Interviewer: The target is the protein export chaperone SecB: MEEVYKSDFRLDNYLIKESSLKIKGEIGKDNTLSISINPSGIKRKDKFTLTIELEVKDKEGLFHAKLIIDAYFLFRESIPMERLGAFFTMNAPAIIFPYIRGYISMLTSLSGCGTVLLPTLNLTDLGKELAQNIKEVKE

The starting minibinder is: GVTYTFPAGMTGLLKNENNEEDARKILVSFAEMLEEGEKDEQLLPGYDYALEVAEQLGEEVIENNPELKEAYEIVKEYMESR

In silico complex, binder last:
Amino acid sequence: MEEVYKSDFRLDNYLIKESSLKIKGEIGKDNTLSISINPSGIKRKDKFTLTIELEVKDKEGLFHAKLIIDAYFLFRESIPMERLGAFFTMNAPAIIFPYIRGYISMLTSLSGCGTVLLPTLNLTDLGKELAQNIKEVKE
Amino acid sequence: GVTYTFPAGMTGLLKNENNEEDARKILVSFAEMLEEGEKDEQLLPGYDYALEVAEQLGEEVIENNPELKEAYEIVKEYMESR
């Protein structure tokens, strides 16, 4: 059993709080899709909750997917601030994004309109935005 | 928020001018996590994603960036040894 001693950071769990898909027509491969992501985080003692609100839409209003996900991370409080900042803004988004991509892929695959697979994203800009939206809560 | 646009049929990495430096930063951070023993199974998608970003840049990019190459080898060897 490897429990208490070992982890400076870990993903405790995640929860998809909301998902929706609205389809009015088919999306061709050359149609432009946009992904809009609003990240935020809450640090509370040894816990960090990353919230990602994501929307995927086309220009024509034929396709709209929405997802809100919370990812619950645990961390050792003694970690240096610079390392902790990197974890919250770089590692945590990279850890949860594959789950988001997988969920959207599954949701659209089963919808009958064709699979939408989110591209591989360099998440650094998301991390910079996230850094501005982290709040610390005392308990 | 942050917005990305792409053609629906796109595969691979959404390219920009900072991809190499950003891939290096993420992979180095994950390699440091491994060195510290962060091997929780629920972290595996993150390790895999960091590798994916670097691999989408191509072997030539990885080979020509020493810090990226070192981190890539550490994470890749771990993922393959599982």

Designer: Every structure and effect described here comes from computational prediction, not measurement.

Interviewer: Binder loop residue E38 touches the target's S7 and D8, hydrogen-bonding to S7 and the backbone of D8 and F9. Tell me what E38S does to affinity.

Designer: Raises it greatly, in the prediction, so this variant becomes the running best. Serine rests against the target's F9 and keeps the bond to its backbone. Removing a negative charge beside the target's D8 probably relieves repulsion.

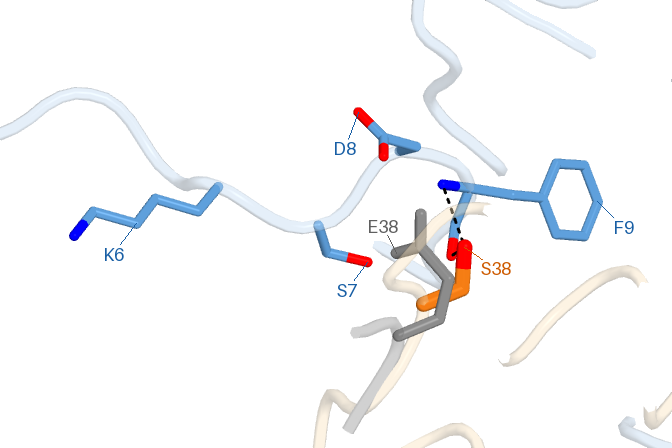
E38S is shown beside target residues S7, D8 and F9, with the old side chain gray, the new one orange and the target's residues blue. These views use one predicted model apiece and draw its polar contacts as dashes; only those that persist from model to model count as bonds in the text.

Interviewer: L43, in the binder's second helix, touches the target's R10 and I95. Does L43Y favour binding or disfavour it?

Designer: Strongly disfavours predicted binding, so leucine stays. Tyrosine hydrogen-bonds to the target's backbone at F9 and R10, but neither it nor binder M33 touches I95. The larger, more polar ring may fit this hydrophobic spot poorly.

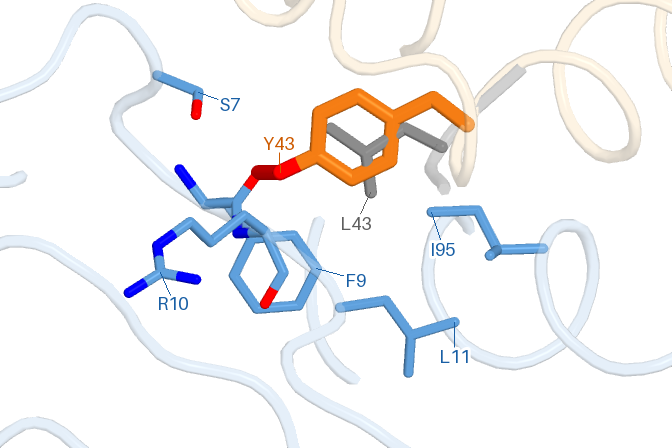
L43Y is shown with target residues F9, R10 and I95.

Interviewer: T5, on the binder's strand, lies against the target's S34. Can you tell me whether T5D damages the interface?

Designer: No, binding is expected to hold. Aspartate touches the target's T32, hydrogen-bonds to S34 and forms a salt bridge with K59. Those contacts may only repay the cost of shedding water, and the mutation is not kept.

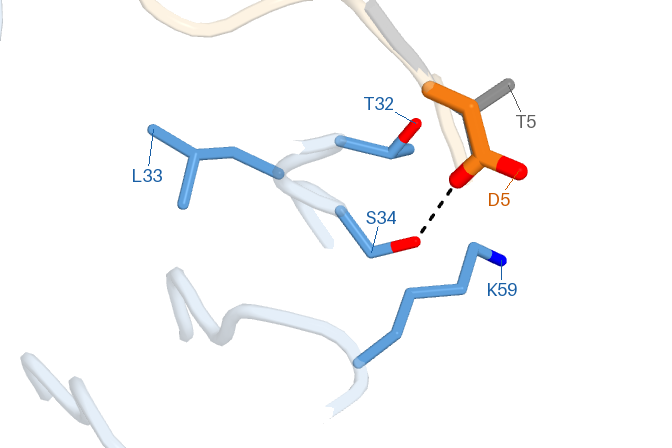
T5D is shown with target residues T32, S34 and K59.

Interviewer: S29, in the binder's first helix, hydrogen-bonds to the target's N91. What does S29H do to affinity?

Designer: Lowers predicted affinity sharply. Histidine leans on the target's A86 and M90 and gives up the bonds to N91, probably because it is too large to take serine's place. Serine stays.

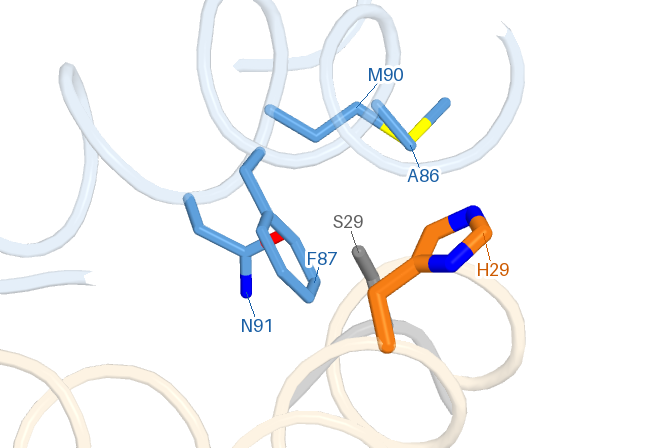
S29H is shown with target residues A86, M90 and N91.

Interviewer: Binder loop residue L14 touches the target's L121 and pairs backbones with T120. Does L14Y favour binding or disfavour it?

Designer: Neither, the prediction suggests. Tyrosine makes the same contacts, so its ring seems to add nothing. The running best keeps leucine.

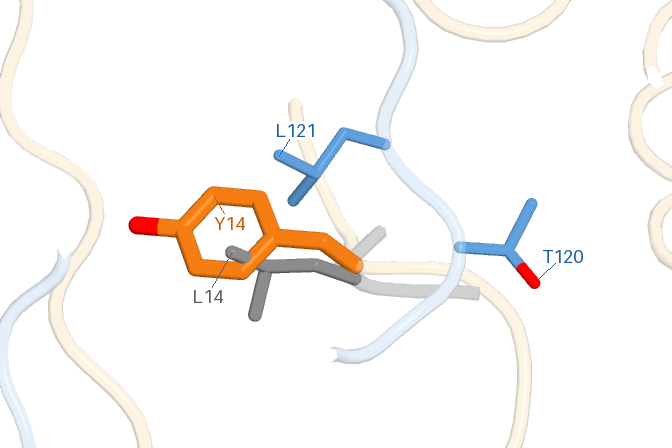
L14Y is shown with target residues T120 and L121.

Interviewer: Take M33W, D40E and Y49A together. In the binder's first helix, M33 touches the target's F9, F87, N91 and I95, while loop residue D40 meets the target's S7 and R10. Y49, in the second helix, nestles among the target's A94, F97, P98, R101, T120 and L123 and bonds to the backbone of L121. Does this variant damage the interface?

Designer: Yes, predicted binding suffers badly, and all three are dropped. No reliable bound arrangement emerges, so there are no new contacts to read. Losing the well-surrounded tyrosine is a plausible cause, but the mutations' effects cannot be separated.

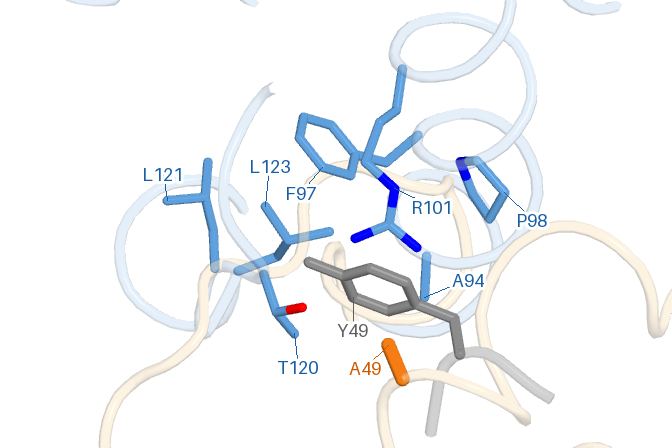
Y49A is shown with the variant laid onto the earlier design's pose, among target residues including A94, F97, P98 and R101.

Interviewer: I26, in the binder's first helix, only grazes the target's M90 and A94. Tell me what I26L does to affinity.

Designer: Raises it, as computed, and L26 joins the running best. Leucine settles properly against both residues. Its branch sits farther from the backbone, which probably helps it reach this hydrophobic surface and also suits a helix.

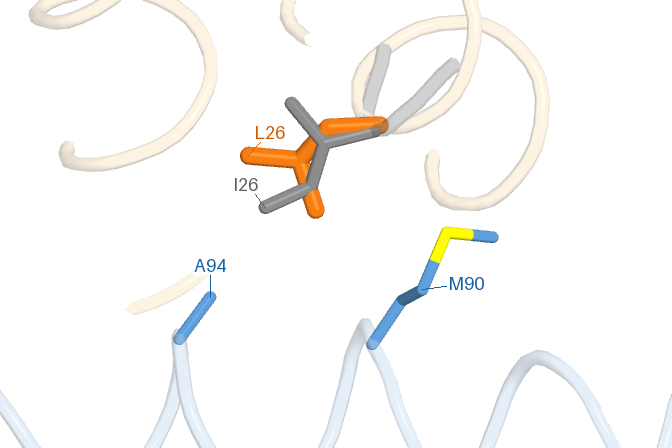
I26L is shown with target residues M90 and A94.

Interviewer: One turn along, binder F30 contacts the target's N91, A94 and I95. Does F30L favour binding or disfavour it?

Designer: Disfavours it heavily, in the prediction, so phenylalanine stays. Leucine reaches only N91. Being hydrophobic is apparently not enough here, and the ring's breadth seems necessary to cover the target's helix.

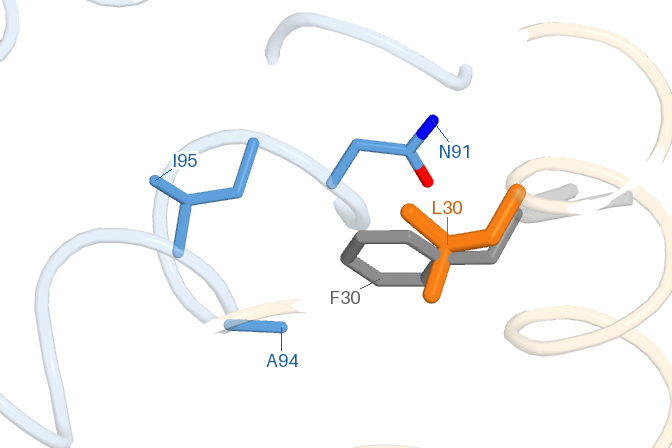
F30L is shown with target residues N91, A94 and I95.

Interviewer: Consider E36S, G46A and E52N. E36, in the binder's first helix, sits near the target's D8, touches I79 and F87, and forms salt bridges with R76 and R83. In the second helix, G46 brushes the target's A94 and I95, while E52 bridges to the target's R101 and hydrogen-bonds to T120. Does the combination damage the interface?

Designer: Yes, binding is expected to suffer severely, and none is kept. The binder cannot be placed with confidence. Lost salt bridges or crowding where glycine sat could be responsible, but no single mutation can be blamed.

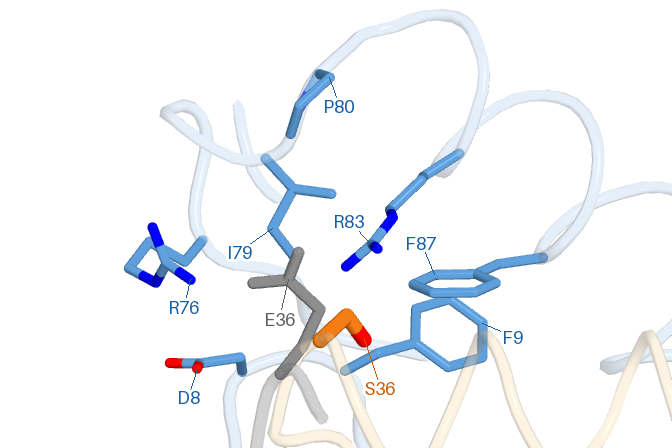
E36S is shown with the variant laid onto the earlier design's pose, near target residues D8, R76, R83 and F87.

Interviewer: Now G1N, N18S and D22Y. The backbone of binder G1 bonds to the target's N38 and E129. Binder loop residue N18 skims the target's N122, and D22, in the first helix, hydrogen-bonds to the target's N122 and T124. What do these mutations do to affinity?

Designer: Raise predicted affinity, and all three enter the running best. N1 hydrogen-bonds to the target's S36, S18 bonds to the target's N122, and Y22 lies along the target's N122, L123 and T124. A better fit along that stretch may explain the gain, though this variant alone cannot divide the credit.

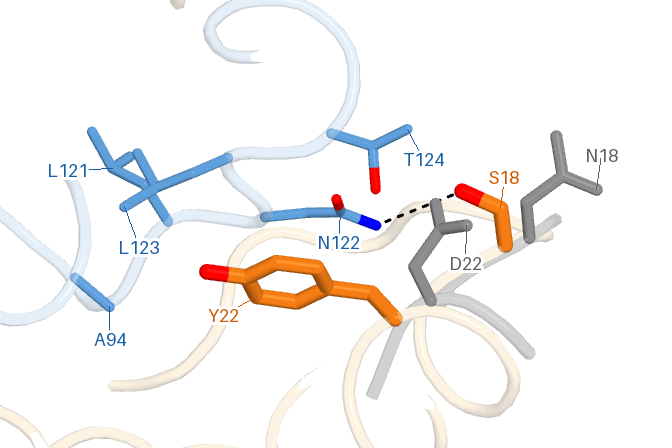
D22Y and N18S are shown with target residues N122, L123 and T124.

Interviewer: Q42, in the binder's second helix, touches the target's L11 and bonds through its backbone to Y99. Does Q42L favour binding or disfavour it?

Designer: Neither, as modelled. Leucine preserves both contacts, which suggests that glutamine's amide contributes little. The mutation is not carried forward.

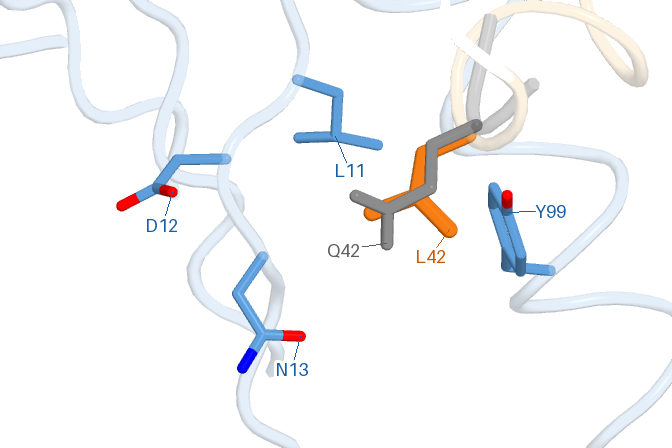
Q42L is shown with target residues L11 and Y99.

Interviewer: Binder N1 now contacts the target's S36, N38 and E129. Would reverting it with N1G damage the interface?

Designer: No, predicted binding holds. Glycine loses the S36 bond, but its backbone bonds to N38 and E129. The earlier gain therefore probably comes from binder S18, Y22 or both. The running best retains N1.

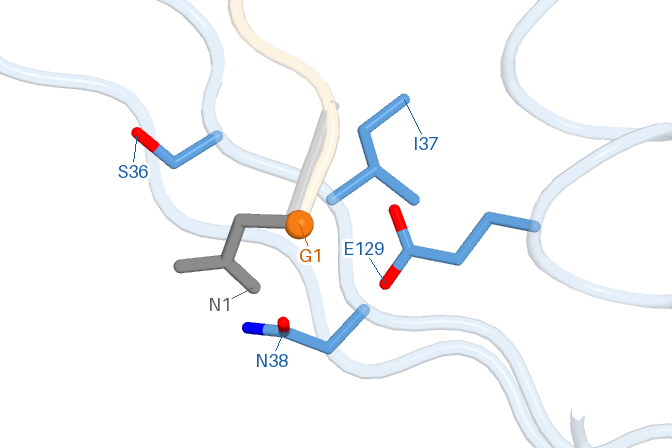
N1G is shown with target residues S36, N38 and E129.

Interviewer: Binder L14 now touches the target's P119 and L121, still pairing backbones with T120. Tell me what L14F does to affinity.

Designer: Leaves it about unchanged, by the computation. Yet phenylalanine makes no consistent contact with the target, so the contacts don't explain the result. Leucine stays.

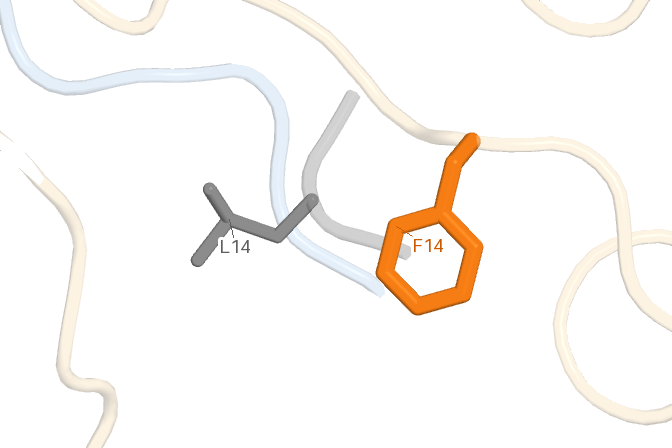
L14F is shown with the old binder laid onto the new pose and no target residue close enough to be drawn.

Interviewer: Binder E52 has its salt bridge to the target's R101 and its hydrogen bond to T120. Does E52Q favour binding or disfavour it?

Designer: Neither, it seems from the prediction, and glutamate stays. Glutamine hydrogen-bonds to both partners, so a neutral polar group with the same reach appears sufficient.

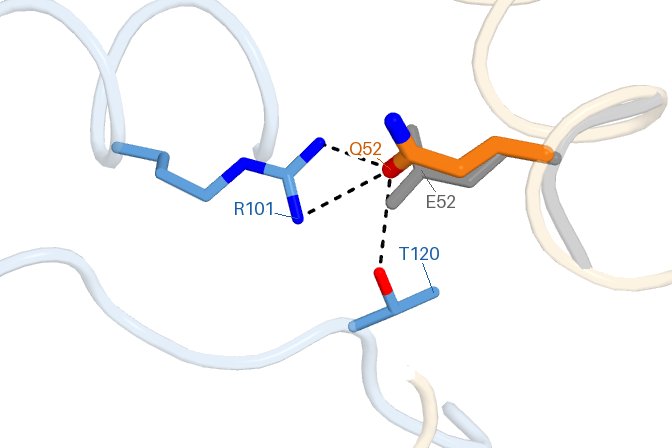
E52Q is shown with target residues R101 and T120.

Interviewer: F6, on the binder's strand, pairs backbones with the target's L33 and touches L33, I35 and P119. Can you tell me whether F6W damages the interface?

Designer: No, modelled binding is about the same. Tryptophan keeps those contacts and also reaches the target's S34 and L118. There seems to be room for a larger ring but no reward for it, so phenylalanine remains.

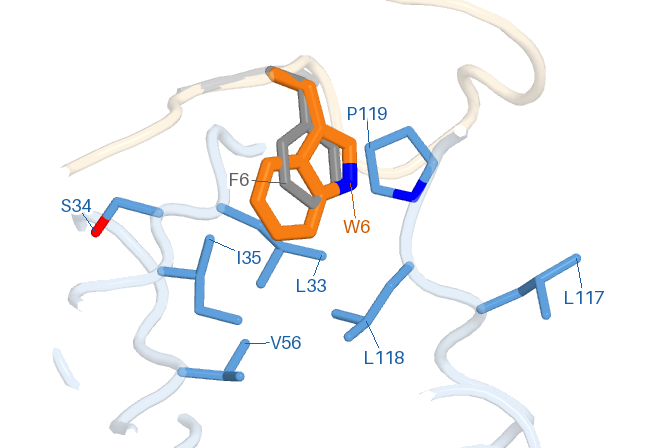
F6W is shown with target residues L33, I35, L118 and P119.

Interviewer: Take N1G, A8K and L13I, all in binder loops. N1 meets the target's S36, N38 and E129. A8 pairs backbones with the target's K29 and N31 and touches L33, while L13 rests on the target's T120. What happens to affinity?

Designer: It is predicted to stay about level, so none is adopted. Glycine again loses the S36 bond, lysine adds contacts with the target's I27 and G28, and isoleucine still touches T120. The preserved backbone pairing may matter more than these side chains, although opposing effects could cancel.

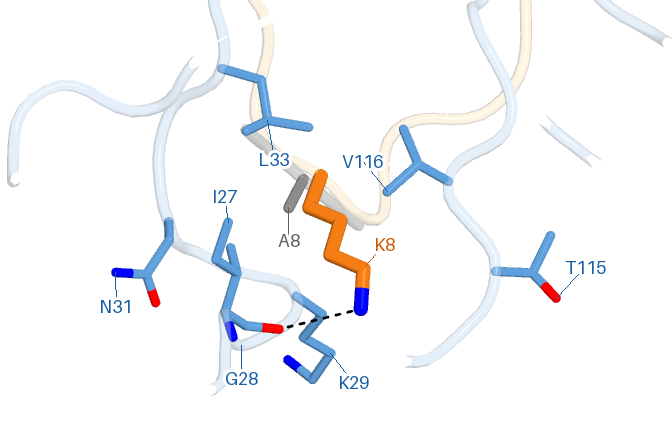
A8K is shown with target residues I27, G28, K29, N31 and L33.

Interviewer: Which variant is best overall?

Designer: The one carrying G1N, N18S, D22Y, I26L and E38S. It has a confidently modelled interface and is predicted to bind far better than the start: NVTYTFPAGMTGLLKNESNEEYARKLLVSFAEMLEEGSKDEQLLPGYDYALEVAEQLGEEVIENNPELKEAYEIVKEYMESR

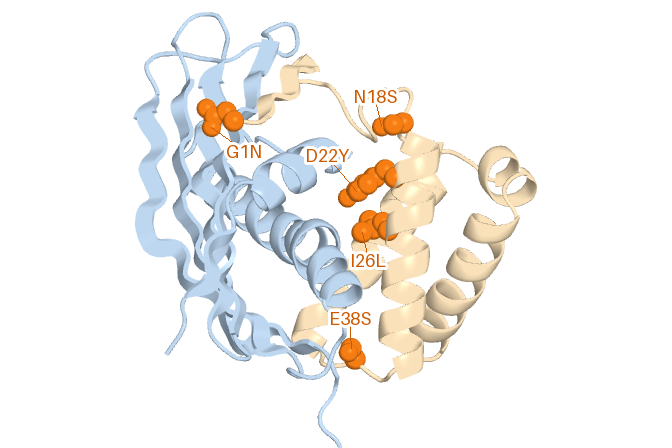
The whole final complex is shown with the target pale blue, the binder pale orange and the side chains that differ from the start as orange spheres.

Interviewer: What does this target want from a binder?

Designer: The predictions favour a binder strand whose V2, Y4 and F6 pair with the target's I37, I35 and L33, alongside helices covering the target's surface from F87 to R101. On those binder helices, they prefer leucine at 26 and 43, phenylalanine at 30, and a small hydrogen-bonding serine at 29. Binder M33 and Y49 also make broad contacts, though neither is changed alone.

Around that core, they favour serine at binder position 38, beside the target's D8, and binder S18 with Y22 near the target's N122. Binder position 52 accepts glutamate or glutamine, and positions 1, 5, 6, 14 and 42 tolerate the alternatives tried.

They argue against a negative charge at binder position 38, bulky rings at 29 or 43, and a smaller side chain at 30. Extra contacts alone, even a salt bridge, do not guarantee stronger predicted binding.